Q: The target is a recombinase family protein from Escherichia coli.

Target sequence: MSQKYLIRIAELESQLRQKDQQLSLVEETEAFLRSALARAEEKIEEDEREIEHLRAQIEKLRRMLFGTLVVPKLDRLARSVPDARGIADILQTRGAKLALGDSIYDPTDPMGKMFFNILATFAEFEGDLIRLRTKEGMAVARSKGKLKGKQPKLSEKQQKELCRMRDTGQYSISDLAELFTVSRATVYRTLSRGQK

Starting minibinder: GDEEYADFMEILMDMFDGLYAIHARYGDDPDREVELMRERHDEFKDMLRLALGPERINDEFVEALDGLLEQLLREIDALR

A model of the two together, with the target as the first chain:
């Protein structure tokens, strides 16, 4: 009687070990497949981002072939000055114009030519800008037209106050542009005129 | 920072807005046009130094910018 139960227990223990091994194999297979699926999904996302980038580049090139590249914001032109220099070189070679915001730069006329040559010159000298720009955000997405180029002039009192506020070190160029309702270029112009 | 490319481009576009306006208004007055364009270019260089610093806007780069302005002035004069 006791011998019969011992044999049965041994059989059941053997069956349990076999099922445990089968379960362990299934669990390992599932983990492998989950990991492979995650890697595949990541690759798909990377490829989708690359495709979007390449399509944007193709659209820029197509517009250059048809005589005018239209860029509504600076970050749409390029992510850095070296990238913009490459686009400018293509435009100059084709005699194509660049429409950037409200301005049109034609490389076949003297002023457009100077514009593109300044880009090229800066790219040659700009080792420090390249070293400092280490990410996709190098061309900051800003509304160019927070204020259009027909901004009211700052009064002499406003100019002195702007300079004083900058000297405190507590206001960024962007802060001053917003507070005084002027472009960043106007802030830099005001500061440059206030230097002694 | 990340704003240096955008600041360079905004200052550059502002300078050319000025140059185009000067040419449109004073294109029939060569001496006045040249005077105003030189003043705008000097201000452009000062604005660049303030935004990017004197180590990047060094004497060699400034000399190159001055050369490009002189080329522009010659080409405009040749078209009169």
């Amino acid at each position: 009687m006791s011998q019969k139960y011992l044999i049965r227990i041994a059989e059941l223990e053997s069956q349990l070990r076999q099922k445990d091994q089968q379960l362990s194999l299934v669990e390992e297979t599932e983990a492998f497949l989950r990991s492979a699926l995650a890697r595949a999904e990541e690759k798909i996302e990377e490829d989708e981002r690359e495709i979007e980038h390449l399509r944007a580049q193709i659209e820029k090139l197509r517009r250059m072939l048809f005589g005018t590249l239209v860029v509504p914001k600076l970050d749409r032109l390029a992510r850095s000055v070296p990238d913009a220099r490459g686009i400018a070189d293509i435009l100059q070679t084709r005699g194509a114009k660049l429409a950037l915001g409200d301005s049109i730069y034609d490389p076949t006329d003297p002023m457009g030519k100077m514009f593109f040559n300044i880009l090229a010159t800066f790219a040659e000298f700009e080792g420090d800008l390249i070293r400092l720009r280490t990410k996709e955000g190098m061309a900051v997405a800003r509304s160019k037209g927070k204020l259009k180029g027909k901004q009211p002039k700052l009064s002499e009192k406003q100019q002195k106050e702007l300079c004083r506020m900058r000297d405190t070190g507590q206001y960024s160029i962007s802060d001053l542009a917003e507070l005084f309702t002027v472009s960043r270029a106007t802030v830099y112009r005001t500061l440059s005129r206030g230097q002694k | 920072g990340d704003e240096e490319y955008a600041d360079f481009m905004e200052i550059l576009m502002d300078m050319f807005d000025g140059l185009y306006a000067i040419h449109a208004r004073y294109g029939d007055d060569p001496d006045r046009e040249v005077e105003l364009m030189r003043e705008r270019h000097d201000e452009f260089k000062d604005m660049l130094r303030l935004a990017l610093g004197p180590e990047r806007i060094n004497d060699e780069f400034v000399e190159a910018l001055d050369g490009l302005l002189e080329q522009l002035l010659r080409e405009i004069d040749a078209l009169r």

Every effect on binding described here comes from computation rather than experiment.

What happens with Glu10→Gln, Asp14→Ser, Phe44→Gly and Leu72→Ile in the binder?

A: Predicted binding is much weaker, with no reliable placement on the target. In the parent, Asp14 pairs with target Arg189, Phe44 meets target Ile118, and Leu72 covers target Pro110, Met111 and Met114. Glycine removes a hydrophobic contact and may destabilize helix 2, but no change is isolated.

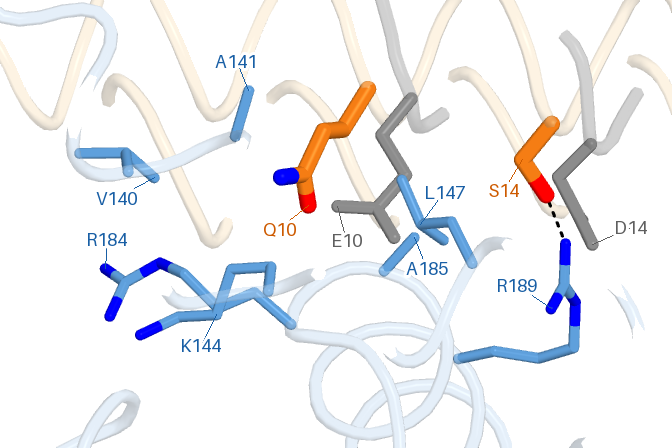
Glu10→Gln and Asp14→Ser near target Arg184, Ala185 and Arg189, with old side chains gray, new ones orange and target residues blue. Only one of the repeated predictions is pictured each time, with dashes for its possible hydrogen bonds; the text counts only contacts that most of the models share.

Q: What about Asp2→Tyr, Tyr5→Asp, Phe8→Trp and Leu68→Asn?

A: Predicted binding is about the same. In helix 1, Trp8 reaches beyond target Phe122 to Val81, Leu119 and Ile130, perhaps offsetting the lost Tyr5 contacts. Binder Asn68 gives up target Met114 but hydrogen-bonds to Thr121. The parent stays.

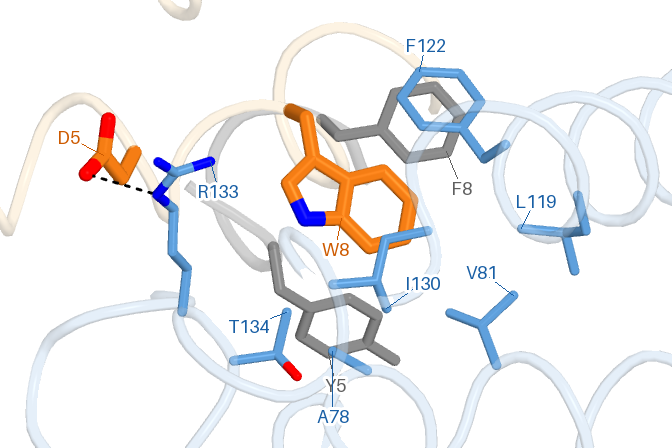
Phe8→Trp and Tyr5→Asp beside target Val81, Leu119 and Phe122.

Q: And Asp2→Gln, Leu12→Arg and Glu60→Pro?

A: The mutant is predicted to bind more weakly, in a different pose. Leu12, in helix 1, lies against target Phe115, Ile118 and Leu119, a greasy patch that probably suits a charge poorly. Arg12 instead hydrogen-bonds to target Thr121, while Pro60 loses target Phe125.

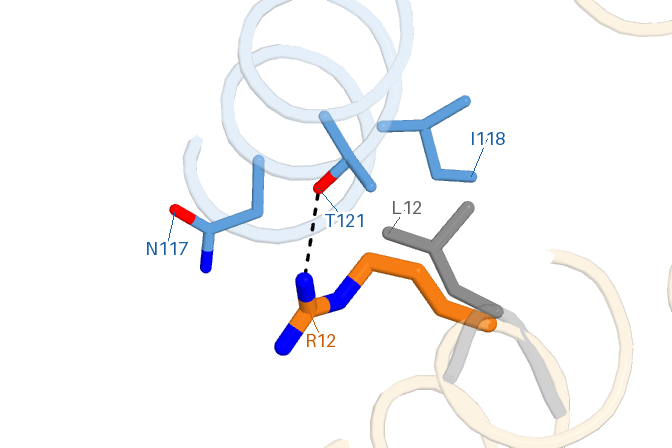
Leu12→Arg near target Asn117, Ile118 and Thr121, with the old binder overlaid on the new pose.

Q: How do Phe8→Glu, Glu10→Gln, Met13→Val and Tyr20→Val fare in helix 1?

A: Much weaker binding is predicted. Glu8 loses the aromatic contact with target Phe122, Val13 trades target Leu100 for Leu74, and Val20 loses target Tyr105. Reduced hydrophobic coverage is a plausible cause.

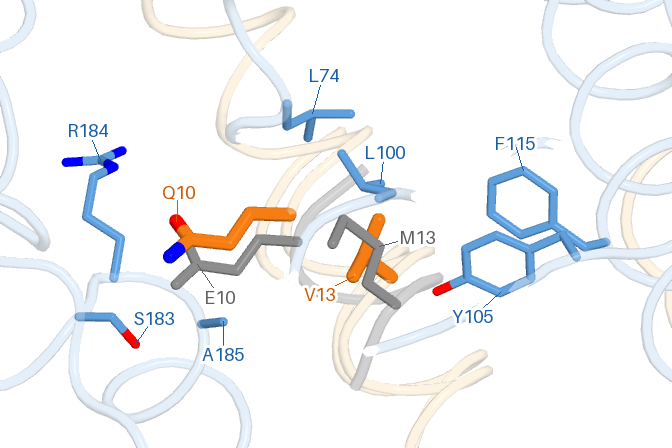
Met13→Val and Glu10→Gln near target Leu74, Leu100 and Arg184.

Q: What follows from Glu10→Ile, Arg40→Met, Arg56→Tyr and Glu60→Gln?

A: Predicted binding hardly moves, so the parent stays. Loop residue Tyr56 gains target Phe122, Glu126 and Leu129, and Met40 removes a positive charge near target Arg189. Binder Met9 and Leu12 lose target Leu119, however, so gains and losses may cancel.

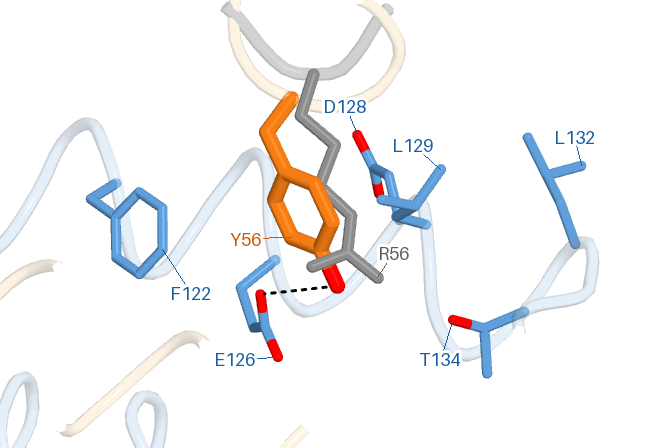
Arg56→Tyr beside target Phe122, Glu126 and Leu129.

Q: And Tyr5→Phe, Met13→Gln and Gln71→Glu?

A: Again, predicted binding is essentially unchanged. Phe5 keeps target Val81 and exchanges Ser80 for Ala84, while Gln13, unbranched like methionine near the backbone, still reaches target Leu100. Position 71 only grazes the target. None is kept.

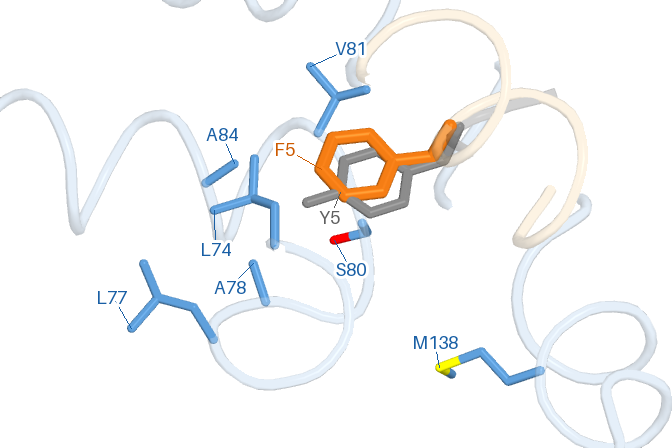
Tyr5→Phe near target Ser80, Val81 and Ala84.

Q: What about Met13→Tyr, Leu19→Tyr, Tyr20→Ile and Met47→Val?

A: These make predicted binding much weaker. Tyr13 and Ile20 retain their target partners, but binder Leu12 loses target Phe115 and Leu119. Bulkier rings may unsettle helix 1, though the contacts give no clear explanation.

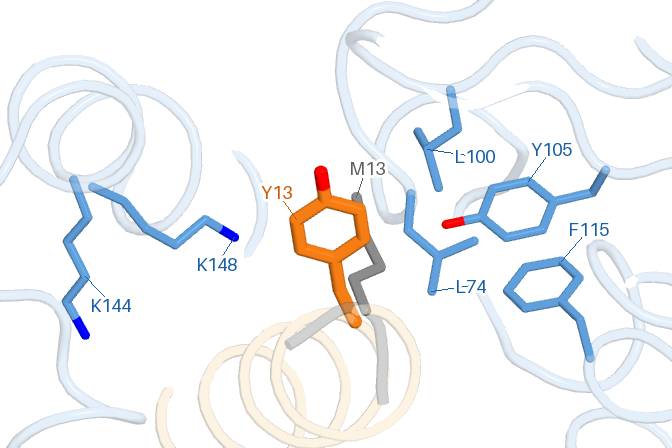
Met13→Tyr near target Leu74, Leu100 and Tyr105.

Q: How about Phe16→Leu, Glu43→His, Ala51→Val and Glu75→Asp?

A: Predicted binding is stronger, and this mutant becomes the parent. Leu16 keeps target Tyr105, Met111 and Phe115 while releasing Met114 and Ile118. His43 gives up salt bridges to target Arg189 and Arg193, Val51 still meets target Tyr188, and Asp75 preserves the bridge to target Lys113. Binder Tyr5 gains target Leu74 and Ala84. The smaller leucine may let helix 1 settle better, but the credit belongs to the set.

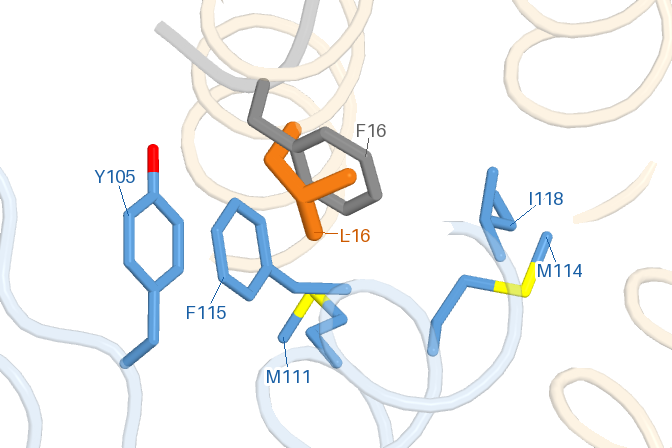
Phe16→Leu among target Tyr105, Met111, Met114 and Phe115.

Q: What do Leu12→Ile, Asp17→Leu, Arg56→Glu and Leu72→Tyr do?

A: They leave predicted binding far weaker, without a dependable pose. Leucine cannot replace Asp17's hydrogen bond to target Ser103, and glutamate puts a like charge where Arg56 meets target Glu126. Reshaping the binder's hydrophobic contacts at 12 and 72 may also hurt.

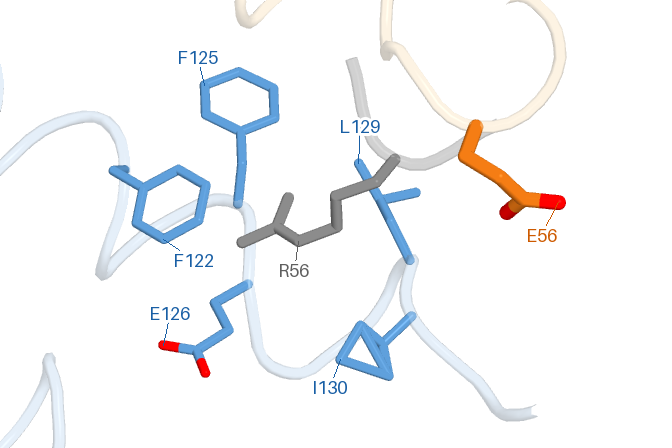
Arg56→Glu near target Phe122, Phe125 and Glu126, with the mutant overlaid on the parent's pose.

Q: And Met13→Ile, Met15→Ile and Leu68→Ser?

A: Predicted binding weakens sharply, and the pose shifts. In helix 3, Ser68 only skims target Met114, Asn117 and Ile118, which leucine covers, probably because it is too short. Ile13 still meets target Leu100, but binder Tyr5 loses target Leu74 and Arg79.

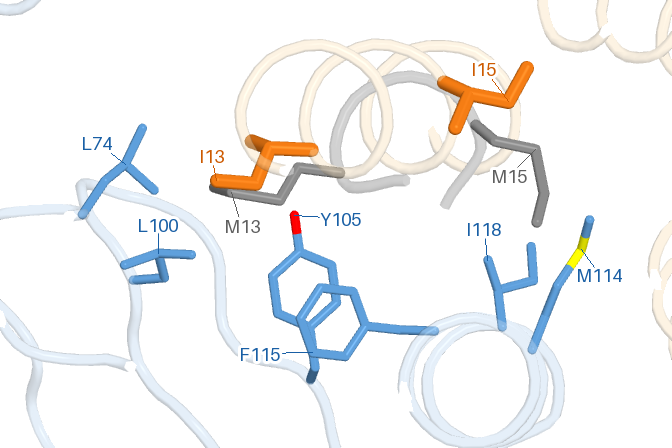
Met13→Ile and Met15→Ile near target Leu100, Met114 and Ile118.

Q: What comes of Tyr5→Ser, Arg56→Pro and Leu65→Thr?

A: The prediction is much weaker binding, with a shifted pose. In this parent, Tyr5 nestles among target Leu74, Ala78, Val81 and their neighbors, hydrogen-bonding to the backbone. Serine can barely reach them. Pro56 also loses hydrogen bonds to the target backbone, and Thr65 loses target Ile118.

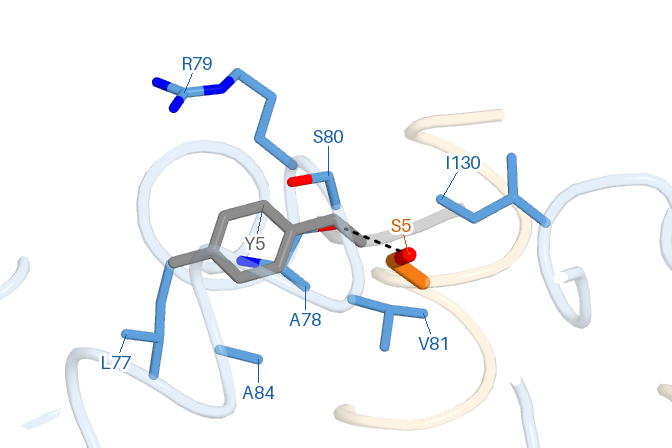
Tyr5→Ser beside target Ala78, Ser80 and Val81.

Q: What about Asp2→Gln, Glu4→Tyr and Tyr20→Asn?

A: Stronger binding is predicted, making this the new parent. In the opening loop, Glu4 sits near the like charge of target Glu126. Tyr4 instead hydrogen-bonds to it and leans against target Phe122, a plausible source of the gain. Gln2 stays peripheral, and Asn20 keeps only target Met111, giving up tyrosine's hydrogen bonds. The pose also shifts, so no single change is proven responsible.

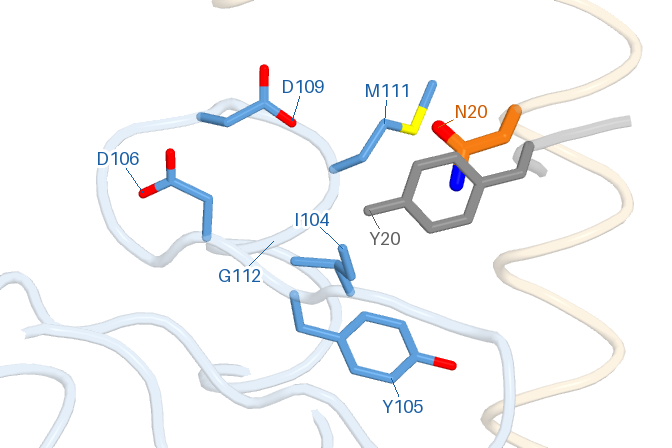
Tyr20→Asn near target Tyr105, Asp109 and Met111.

Q: And Gly1→Ser, Gln2→Asp, Ala6→Arg and Glu10→Asp?

A: There is no appreciable change in predicted binding. Before and after, these positions only brush the target around Leu74, Arg79 and Ser80, which probably explains their tolerance. The parent stays.

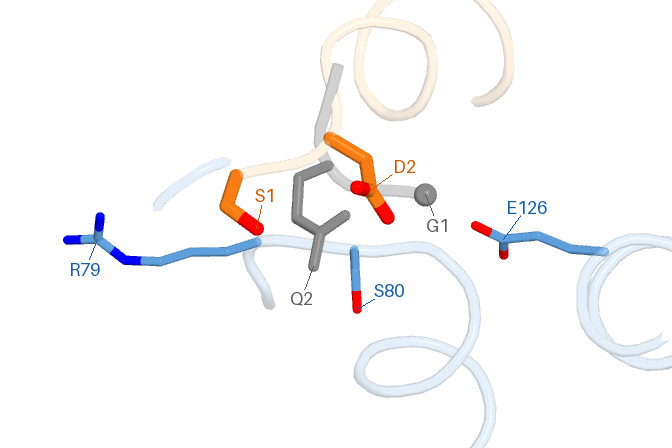
Gln2→Asp and Gly1→Ser near target Arg79 and Ser80.

Q: How do Asp7→Ile, Asn20→Lys, Glu55→Met and Ala64→Trp fare?

A: Predicted binding is far weaker. Lys20 adds a hydrogen bond to the backbone of target Ile104, and Trp64 reaches target Thr121 and Phe125. Yet binder Leu16 loses target Met111 and binder Leu68 loses target Met114, so the longer side chains may displace better contacts.

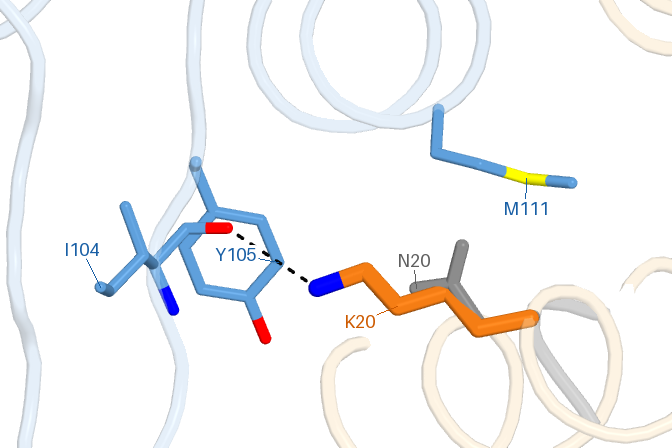
Asn20→Lys beside target Ile104, Tyr105 and Met111.

Q: What about Tyr5→Glu, Asp7→Tyr and Glu55→Arg?

A: The mutant is expected to bind much more weakly. Glu5 keeps only target Ala78 and Val81 and loses the backbone hydrogen bonds, while Tyr7 and Arg55 make no lasting contact. Since aspartate at 5 is tolerated in the starting design alongside Trp8, the tyrosine's value probably depends on its surroundings.

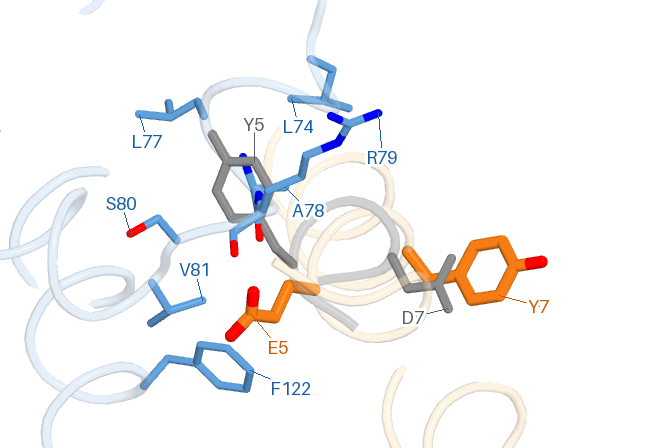
Tyr5→Glu and Asp7→Tyr near target Leu74, Ala78 and Val81.

Q: And Met47→Glu, Glu55→Asp, Arg56→Leu and Leu65→Phe?

A: Predicted binding holds roughly level. Leu56 removes a like charge near target Arg133 and gains Glu126 and Leu129, while Phe65 adds target Thr121. Binder Tyr4 loses its hydrogen bond and its contact with target Phe122, perhaps cancelling those gains. The parent stays.

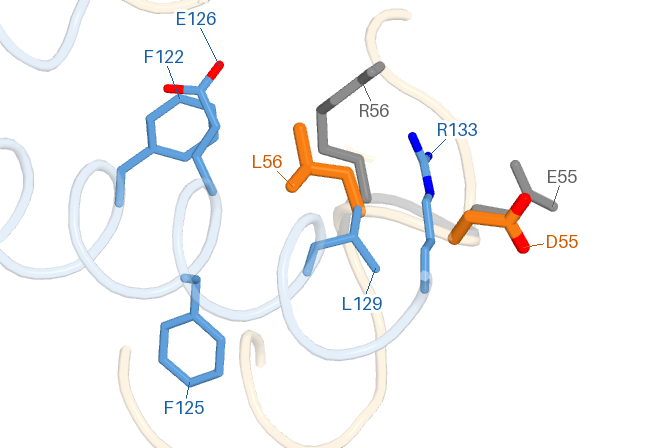
Arg56→Leu and Glu55→Asp near target Phe122, Leu129 and Arg133.

Q: What happens with Tyr4→Glu, Met15→Tyr and Phe61→Met?

A: Predicted binding is weaker, and the pose shifts. Glu4 forms a salt bridge with target Arg133 but gives up Phe122 and Glu126. Tyr15 gains target Met114 and Ile118, while Met61 loses target Thr121 and binder Phe8 loses target Ile118 and Leu119. The new contacts apparently do not repay the lost aromatic ones.

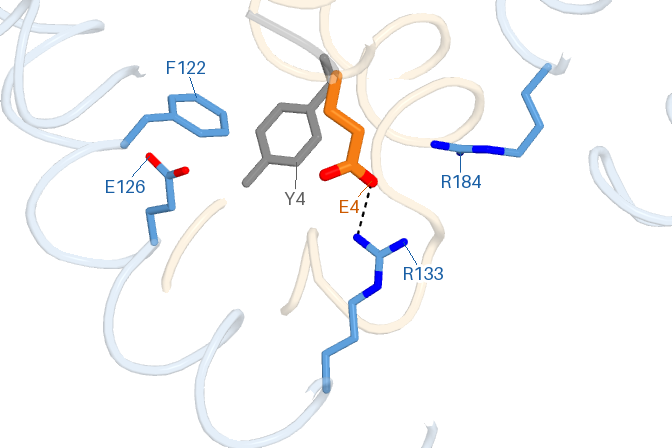
Tyr4→Glu near target Phe122, Glu126 and Arg133.

Q: Which design is best overall?

A: The last parent has the strongest predicted binding and a confidently modelled interface. It carries Asp2→Gln, Glu4→Tyr, Phe16→Leu, Tyr20→Asn, Glu43→His, Ala51→Val and Glu75→Asp.

Final sequence: GQEYYADFMEILMDMLDGLNAIHARYGDDPDREVELMRERHDHFKDMLRLVLGPERINDEFVEALDGLLEQLLRDIDALR

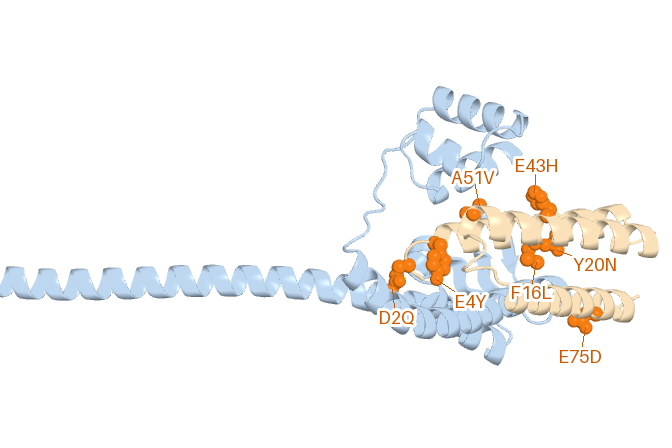
The final complex, with the target pale blue, the binder pale orange and side chains that differ from the start as orange spheres.

Q: What does this target want from a binder?

A: The predictions favor hydrophobic coverage of the target's helical face from Pro110 to Phe125, mainly by binder helices 1 and 3. That means aromatic rings at binder positions 8 and 61 against target Phe122, and leucines at 12, 16, 68 and 72, although the changes come in groups, leaving individual roles uncertain.

Around this core, they favor binder Tyr4 beside target Glu126, Tyr5 against target Leu74 and Ala78, a flexible side chain at 13 and a small polar one at 20. Binder Asp17 hydrogen-bonds to target Ser103, and an acid at binder position 75 pairs with target Lys113.

They disfavor charges at binder positions 8 and 12, very small replacements at 5, 44 and 68, and added bulk that disturbs existing contacts. The starting salt bridges to target Arg184, Arg189 and Arg193 appear dispensable.